# Reading an Antibody Interface on a UspA Domain

The surface this antibody Fv covers is a largely helical patch on a UspA domain-containing protein from Verrucomicrobiota. It mixes hydrophobic and charged side chains and extends onto neighbouring loops and a strand.

Target: MTALFIIDGLPLEDRRAKEALRIAAGIGVWGKVRPTLCFTRAGGQALGQAEDEELRRYIHLLRETAGGLFTRAPEEPDGLLRHTDEAGLAKLINDTDTVLRF

Starting Fv: VH: QVQLVQSGAEVKKPGASVKVSCKASGYTFTSYLMHWVRQAPGQGLEWMGYILPGYGITSYHQNFKDRVTMTRDTSISTAYMELSRLRSDDTAVYYCARFHFYWTENPFFDIWGQGTTVTVSS VL: DIVMSQSPSSLSASVGDRVTITCKSSQSVYFSIIGQEVLAWYQQKPGKSPKLLIYWASTRASGVPDRFSGSGSGTDFTLTISSLQPEDFATYYCQQIKYDTTFGQGTKLEIK

Predicted starting complex, target first:
Amino acid sequence: MTALFIIDGLPLEDRRAKEALRIAAGIGVWGKVRPTLCFTRAGGQALGQAEDEELRRYIHLLRETAGGLFTRAPEEPDGLLRHTDEAGLAKLINDTDTVLRF
Amino acid sequence: QVQLVQSGAEVKKPGASVKVSCKASGYTFTSYLMHWVRQAPGQGLEWMGYILPGYGITSYHQNFKDRVTMTRDTSISTAYMELSRLRSDDTAVYYCARFHFYWTENPFFDIWGQGTTVTVSS
Amino acid sequence: DIVMSQSPSSLSASVGDRVTITCKSSQSVYFSIIGQEVLAWYQQKPGKSPKLLIYWASTRASGVPDRFSGSGSGTDFTLTISSLQPEDFATYYCQQIKYDTTFGQGTKLEIK
Repeated sequence: MTALFIIDGLPLEDRRAKEALRIAAGIGVWGKVRPTLCFTRAGGQALGQAEDEELRRYIHLLRETAGGLFTRAPEEPDGLLRHTDEAGLAKLINDTDTVLRF
Repeated sequence: QVQLVQSGAEVKKPGASVKVSCKASGYTFTSYLMHWVRQAPGQGLEWMGYILPGYGITSYHQNFKDRVTMTRDTSISTAYMELSRLRSDDTAVYYCARFHFYWTENPFFDIWGQGTTVTVSS
Repeated sequence: DIVMSQSPSSLSASVGDRVTITCKSSQSVYFSIIGQEVLAWYQQKPGKSPKLLIYWASTRASGVPDRFSGSGSGTDFTLTISSLQPEDFATYYCQQIKYDTTFGQGTKLEIK
């Protein structure tokens, strides 16, 4: 089972975006559902260096368990999120069993 | 107080379907996995699958995936398990059980429903 | 699926006895990403739902008496009841959650 999490909000500022990371990390760790994440507005730097201890734990788990961590944003300062364009996102959507938007 | 209350006993004929409900209270229903486990008379526990109610994400055991459907109604904090094409060996007590999927919490089945007896007979 | 094999399938014991039940998994249930043995023990009395006793192989759940203890790692696990009480006569199950959750076949503990 694969699930794509499309995340519109910024995780440090938006409760829904942080919830998406919580859900993806939590279900992904058990190996039954493989999450893939695509942020539409966020770059990777704030996520990897967040002072929020919970957010850091979610990111740590997702680096080990996710099928991919992507962004539509132009910046990828720490290599955590890989840039993808509209065609790349469309392919992710088509290749995934379930798509969720946050 | 955290609890799971299941629907009452059911008697079905082979080939029918059954839908068991599990109403949650005392916690955030949409944020915990709900597992379904059954126990045939005199037998052990058999895992069937789970749902994450807030998002409808499901994972079914291979033995049930073509006959089971797990759903929910978040407005009434209720999970459902439907098993179709019933056979006599589906006679069992069916349990719902909560699972906190974060390892920093207790992620095992700390809260169970009281069970729903389903009898399938000719 | 990971097979969980319990031993013995049943046993008779007297109040006050020390009882040991074992559980062996077909694969390691150590989950390195979380750093834990993802193994639990449940108690079930006739007509009742299971009750969580032990999780993370050795941590007692809230409200569980200290006469219950769990130990082990990897593939070999043990539930010990140090001094059996009348209310401890039940069936005991081990469980793994590393993959699709599976339970041991159960160990029925009966009064002698």

One helical stretch of the target presents E19, R22, I23, G26, I27, V29 and W30, followed by a loop carrying K32 and V33. Another presents R57, Y58, L61 and E64.

HC and LC mark the binder's heavy and light chains, each numbered sequentially. Every design is built on the incumbent, the best so far, and compared with it. Both the structures and the changes in binding are computed predictions, not measurements.

## The heavy-chain loops

Problem: Does HC Y102L render the binder less effective at binding the target?

Solution: No; it is predicted to be about equally effective, and the start remains the incumbent. This CDR-H3 tyrosine lies against target R22, G26 and Y58, whereas leucine keeps only R22. The ring's extra reach seems dispensable.

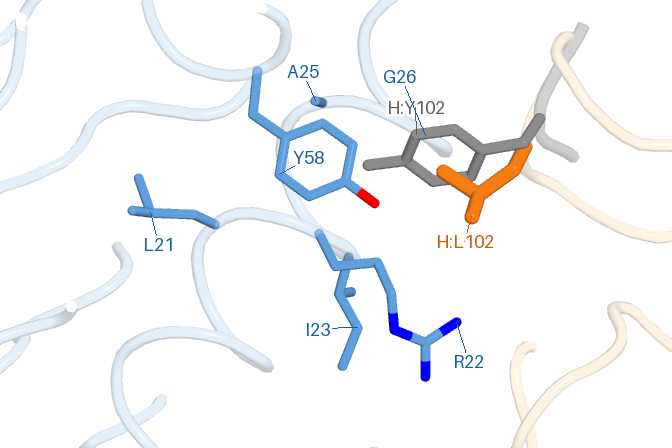
HC Y102L, with the old side chain gray, the new one orange, and target residues including R22, G26 and Y58 blue. Here and below, any dashes link polar atoms that lie close in one sampled model; the discussion ignores those that don't recur across predictions.

Problem: Is the design with HC Y50K and HC F101Y expected to keep, gain or lose binding?

Solution: It is predicted to lose a great deal, and both mutations are dropped. In the incumbent, HC Y50 in CDR-H2 grazes target K32 and V33, while HC F101 in CDR-H3 rests on target I23 and G26 and makes a backbone hydrogen bond with W30. The variant cannot be placed reliably on the target. Repulsion between the new lysine and target K32 is plausible, but we cannot separate the two mutations.

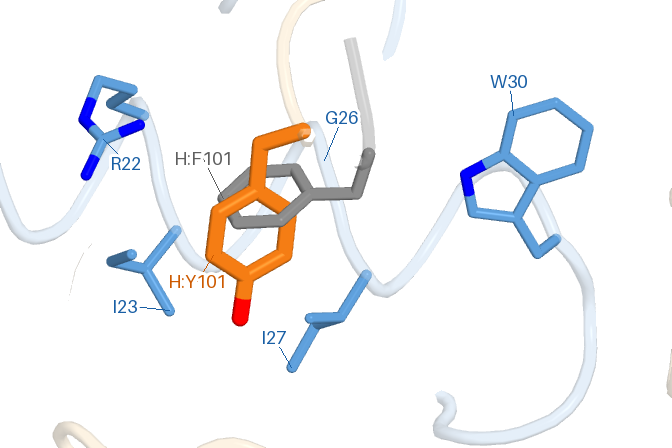
HC F101Y, laid onto the incumbent's pose beside target I23, G26 and W30.

Problem: Would HC T58V with HC Y102Q hurt the binder's grip?

Solution: No, predicted binding holds steady, so the incumbent stays. Either residue at HC 58, in CDR-H2, only brushes target M1. The glutamine gives up target G26 and Y58 but stays against R22 and hydrogen-bonds to its backbone, while HC L52 leaves target I23. HC 102 appears to tolerate a polar side chain too.

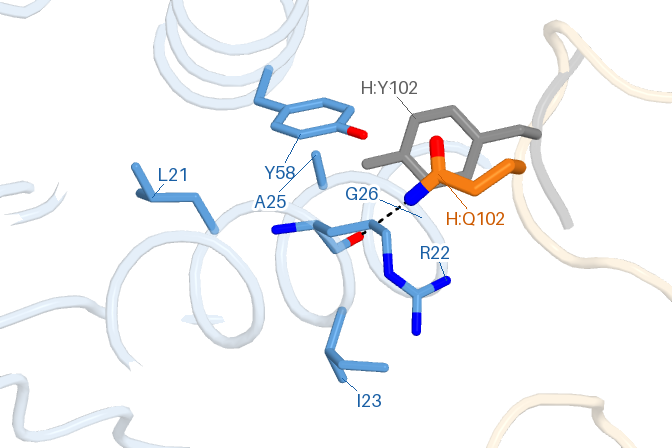
HC Y102Q beside target R22, G26 and Y58.

Problem: Following HC I57V and HC S59K, how does the binder compare with the incumbent?

Solution: It is predicted to bind far worse and is set aside. In CDR-H2, HC I57 nestles against target I27, V33 and L100, and HC S59 skims K32. No dependable pose emerges for the variant. Valine might underfill the hydrophobic patch, or lysine might repel target K32; this pair cannot tell us which.

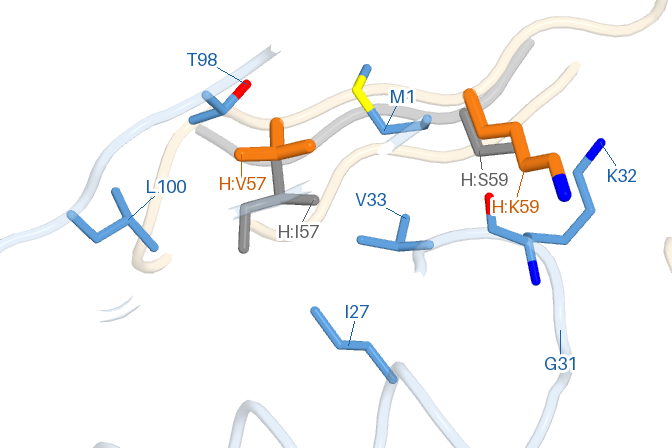
HC I57V and HC S59K, laid onto the incumbent's pose near target I27, K32, V33 and L100.

## CDR-L3 and the neighbouring heavy-chain loops

Problem: Could you tell me whether LC T101I improves affinity for the target?

Solution: Yes, predicted affinity improves, and this design becomes the incumbent. The CDR-L3 threonine has no consistent target contact, while isoleucine just reaches target K32. A more hydrophobic side chain may suit the lysine's hydrocarbon stem. Yet HC L52 loses target I23 and LC V38 loses target W30, so the contacts explain the gain poorly.

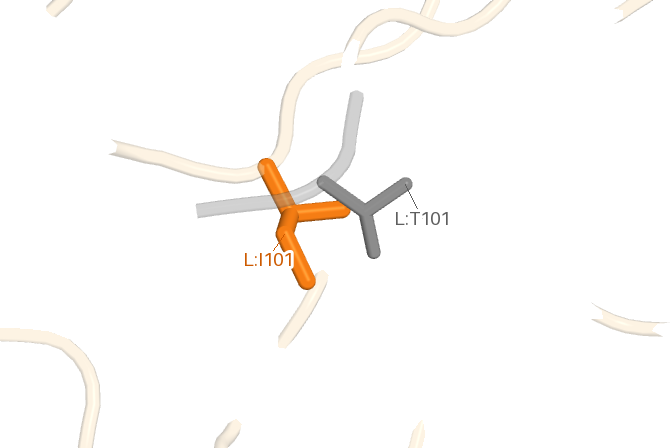
LC T101I, with no target residue close enough to be drawn.

Problem: Does HC F101V make the binder less effective?

Solution: No; its modelled binding is about the same, and phenylalanine stays. In this incumbent the ring meets target R22, I23, G26 and I27. Valine keeps I23 and G26, and the backbone hydrogen bond with target W30 disappears. Gains elsewhere may compensate: HC W103, LC I34 and LC V38 pick up target L61, V29 and W30, respectively.

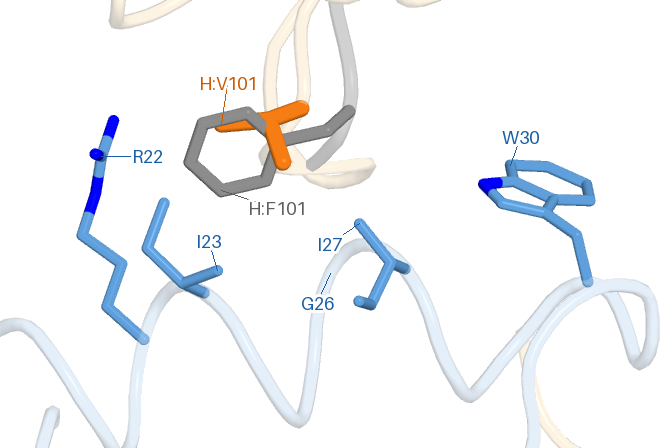
HC F101V among target R22, I23, G26, I27 and W30.

Problem: Should we expect HC Y50E to keep, gain or lose binding?

Solution: It is expected to keep it, leaving the incumbent in place. The tyrosine now presses against target K32 and V33, which glutamate only grazes. A negative charge near that lysine might offset the lost packing, although no salt bridge appears.

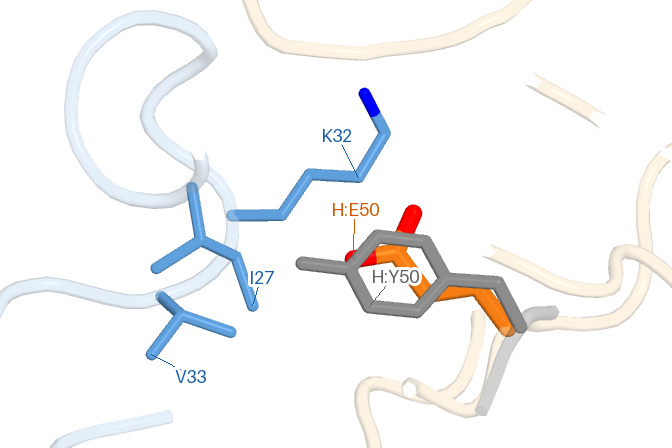
HC Y50E near target I27, K32 and V33.

Problem: Would LC I101Y hurt the binder's grip?

Solution: Yes, it weakens predicted binding, so isoleucine stays. Tyrosine leans more fully on target K32, LC D100 gains a salt bridge to that lysine, and HC L52 regains target I23. However, LC Y99 loses its backbone hydrogen bond with target K32. The bulky ring may shift CDR-L3 at a cost the new contacts do not repay.

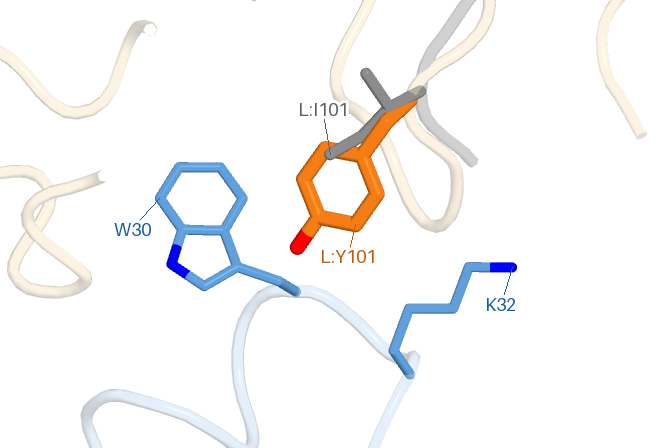
LC I101Y beside target W30 and K32.

Problem: Following HC F101L and HC Y102L, how does binding compare with the incumbent's?

Solution: It is predicted to be better, and both leucines carry forward. HC L101 keeps target I23 and G26 but gives up R22, I27 and the backbone bond with W30. HC L102 keeps target Y58 and trades G26 and L61 for R22. Elsewhere, HC Y55 gains a hydrogen bond to target E19, LC V38 regains target W30, and HC W103 replaces LC I33 on target L61. Smaller hydrophobic side chains may let the loops settle, but neither leucine is tested alone on this incumbent, so the credit belongs to the pair.

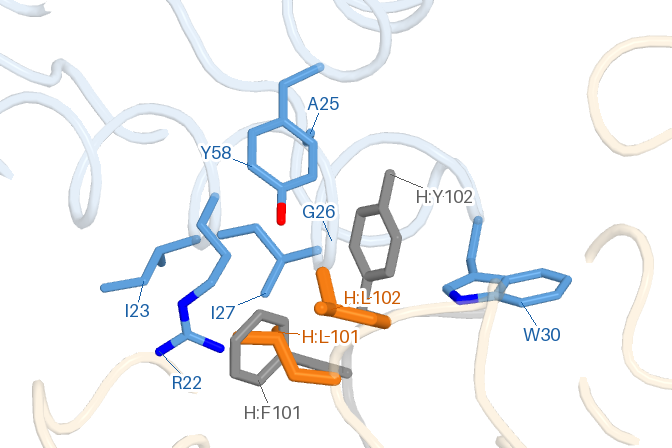
HC F101L and HC Y102L against target R22, I23, G26 and Y58.

## Around target W30 and K32

Problem: Can you tell me whether HC W103M improves affinity?

Solution: No, predicted affinity drops, and tryptophan stays. Its broad ring reaches from CDR-H3 across target V29, W30 and L61, whereas methionine meets only L61. HC I57 also loses target V33, and LC Y99 its backbone bond with target K32. A slender, flexible chain seems a poor cover for this surface.

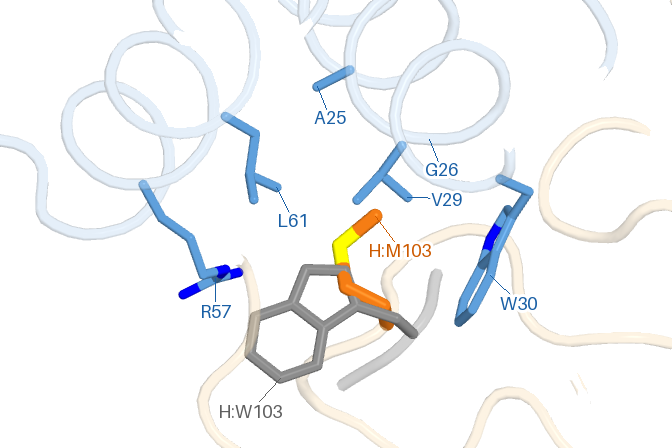
HC W103M near target V29, W30, R57 and L61.

Problem: Does LC I101V render the binder less effective?

Solution: Yes, it is predicted to be less effective and is dropped. Isoleucine sits against target K32 in this incumbent; valine, one carbon smaller, makes no lasting contact, although HC Y55 adds packing with target E19. With threonine and tyrosine also trailing isoleucine, the position seems to prefer a mid-sized hydrophobic side chain.

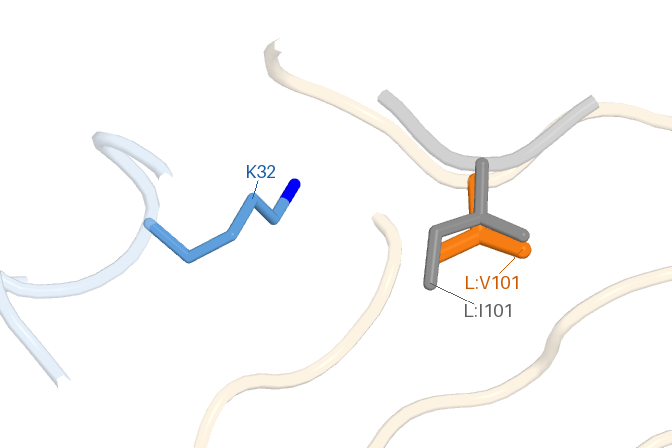
LC I101V beside target K32.

Problem: Is HC S59Y expected to keep, gain or lose binding?

Solution: It is expected to keep it, so serine stays. Serine skims target K32 and V33, while tyrosine lies against both and adds M1. LC I33 regains target L61, but HC Y50 loses target K32. There seems to be room for a neutral ring, with no net benefit.

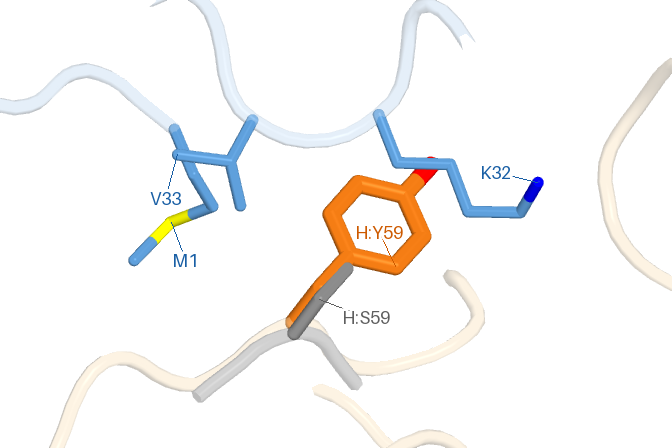
HC S59Y beside target M1, K32 and V33.

Problem: Would LC I34M hurt the binder's grip?

Solution: Yes, predicted binding weakens sharply, and the incumbent stands. Either CDR-L1 side chain touches target V29 and W30, but with methionine HC W103 loses target L61 and LC V38 loses target W30. Branched isoleucine may brace its neighbours better, though the contacts hardly explain so large a drop.

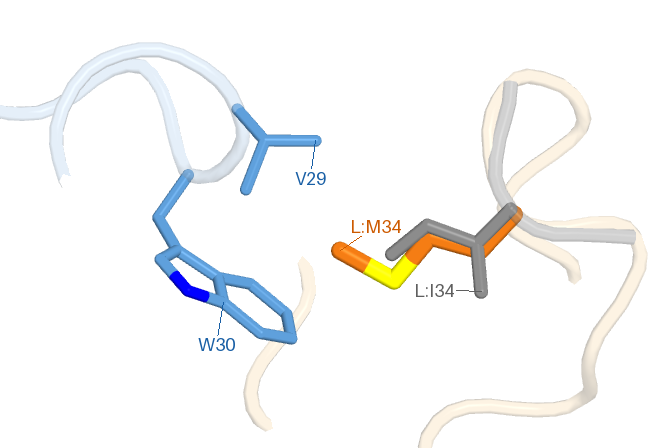
LC I34M against target V29 and W30.

Problem: Following HC S59R, how does the binder compare with the incumbent?

Solution: It is predicted to bind far worse and is discarded. Serine sits at the edge of target K32 and V33; with arginine, the binder's placement becomes uncertain. Since bulky tyrosine is tolerated here and the design containing lysine also fares badly, positive charge near target K32 is a likelier cause than size.

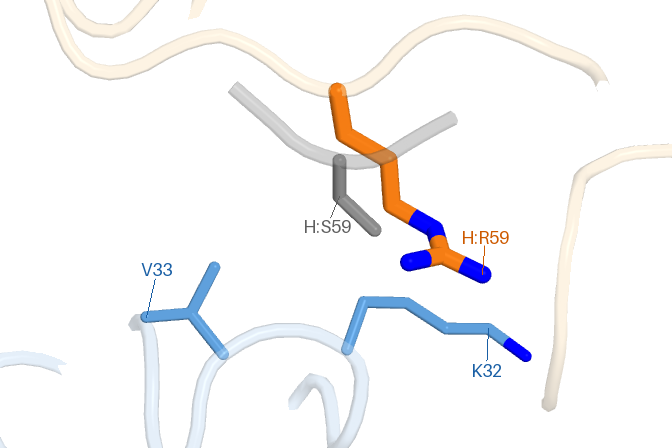
HC S59R, laid onto the incumbent's pose beside target K32 and V33.

Problem: Could you tell me whether HC F99A improves affinity?

Solution: Yes, predicted affinity improves, making this the incumbent. Like phenylalanine, alanine at this CDR-H3 position touches target W30, and now HC L33 and HC H35 do too, while HC Y50 gains target I27. LC F31 lets go of target V29 and W30, and HC W103 of target L61. Removing the ring may let the target's tryptophan settle closer to CDR-H1.

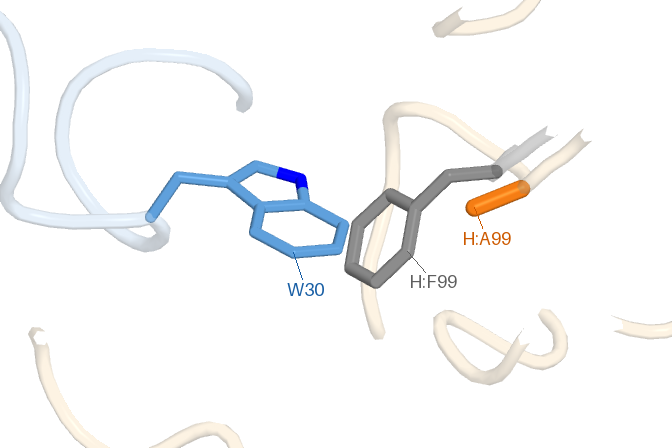
HC F99A beside target W30.

## The whole interface

The best design combines LC T101I with HC F99A, F101L and Y102L, and is predicted to bind far better than the start, in a confidently modelled pose.

Final Fv: VH: QVQLVQSGAEVKKPGASVKVSCKASGYTFTSYLMHWVRQAPGQGLEWMGYILPGYGITSYHQNFKDRVTMTRDTSISTAYMELSRLRSDDTAVYYCARAHLLWTENPFFDIWGQGTTVTVSS VL: DIVMSQSPSSLSASVGDRVTITCKSSQSVYFSIIGQEVLAWYQQKPGKSPKLLIYWASTRASGVPDRFSGSGSGTDFTLTISSLQPEDFATYYCQQIKYDITFGQGTKLEIK

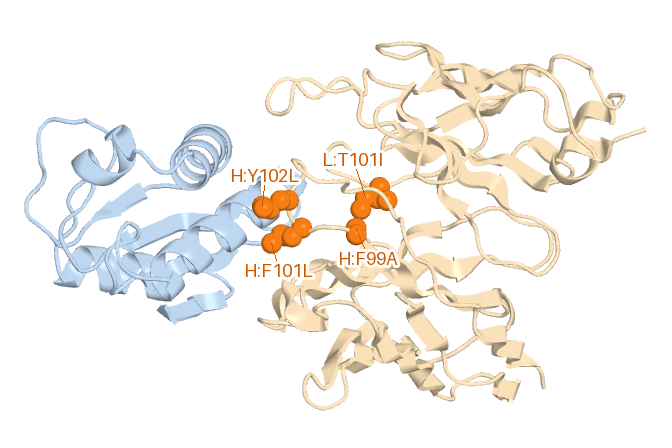
The final complex, with the target pale blue, the binder pale orange, and side chains that differ from the start as orange spheres.

The predictions favor a largely hydrophobic cradle for target W30, formed by HC L33, H35, A99, W103 and P107 with LC I97 and I101. They prefer a small residue at HC 99, a broad ring at HC 103, and isoleucine at both LC 101 and LC 34, the latter beside target V29.

Along target R22, I23, G26 and I27, they favor paired leucines at HC 101 and 102, though both positions tolerate other residues. HC L52, Y55 and I57 extend the hydrophobic cover, with HC Y55 hydrogen-bonding to target E19.

They argue against methionine at HC 103 or LC 34, valine or tyrosine at LC 101, and positive charge facing target K32, most clearly at HC 59 and possibly at HC 50.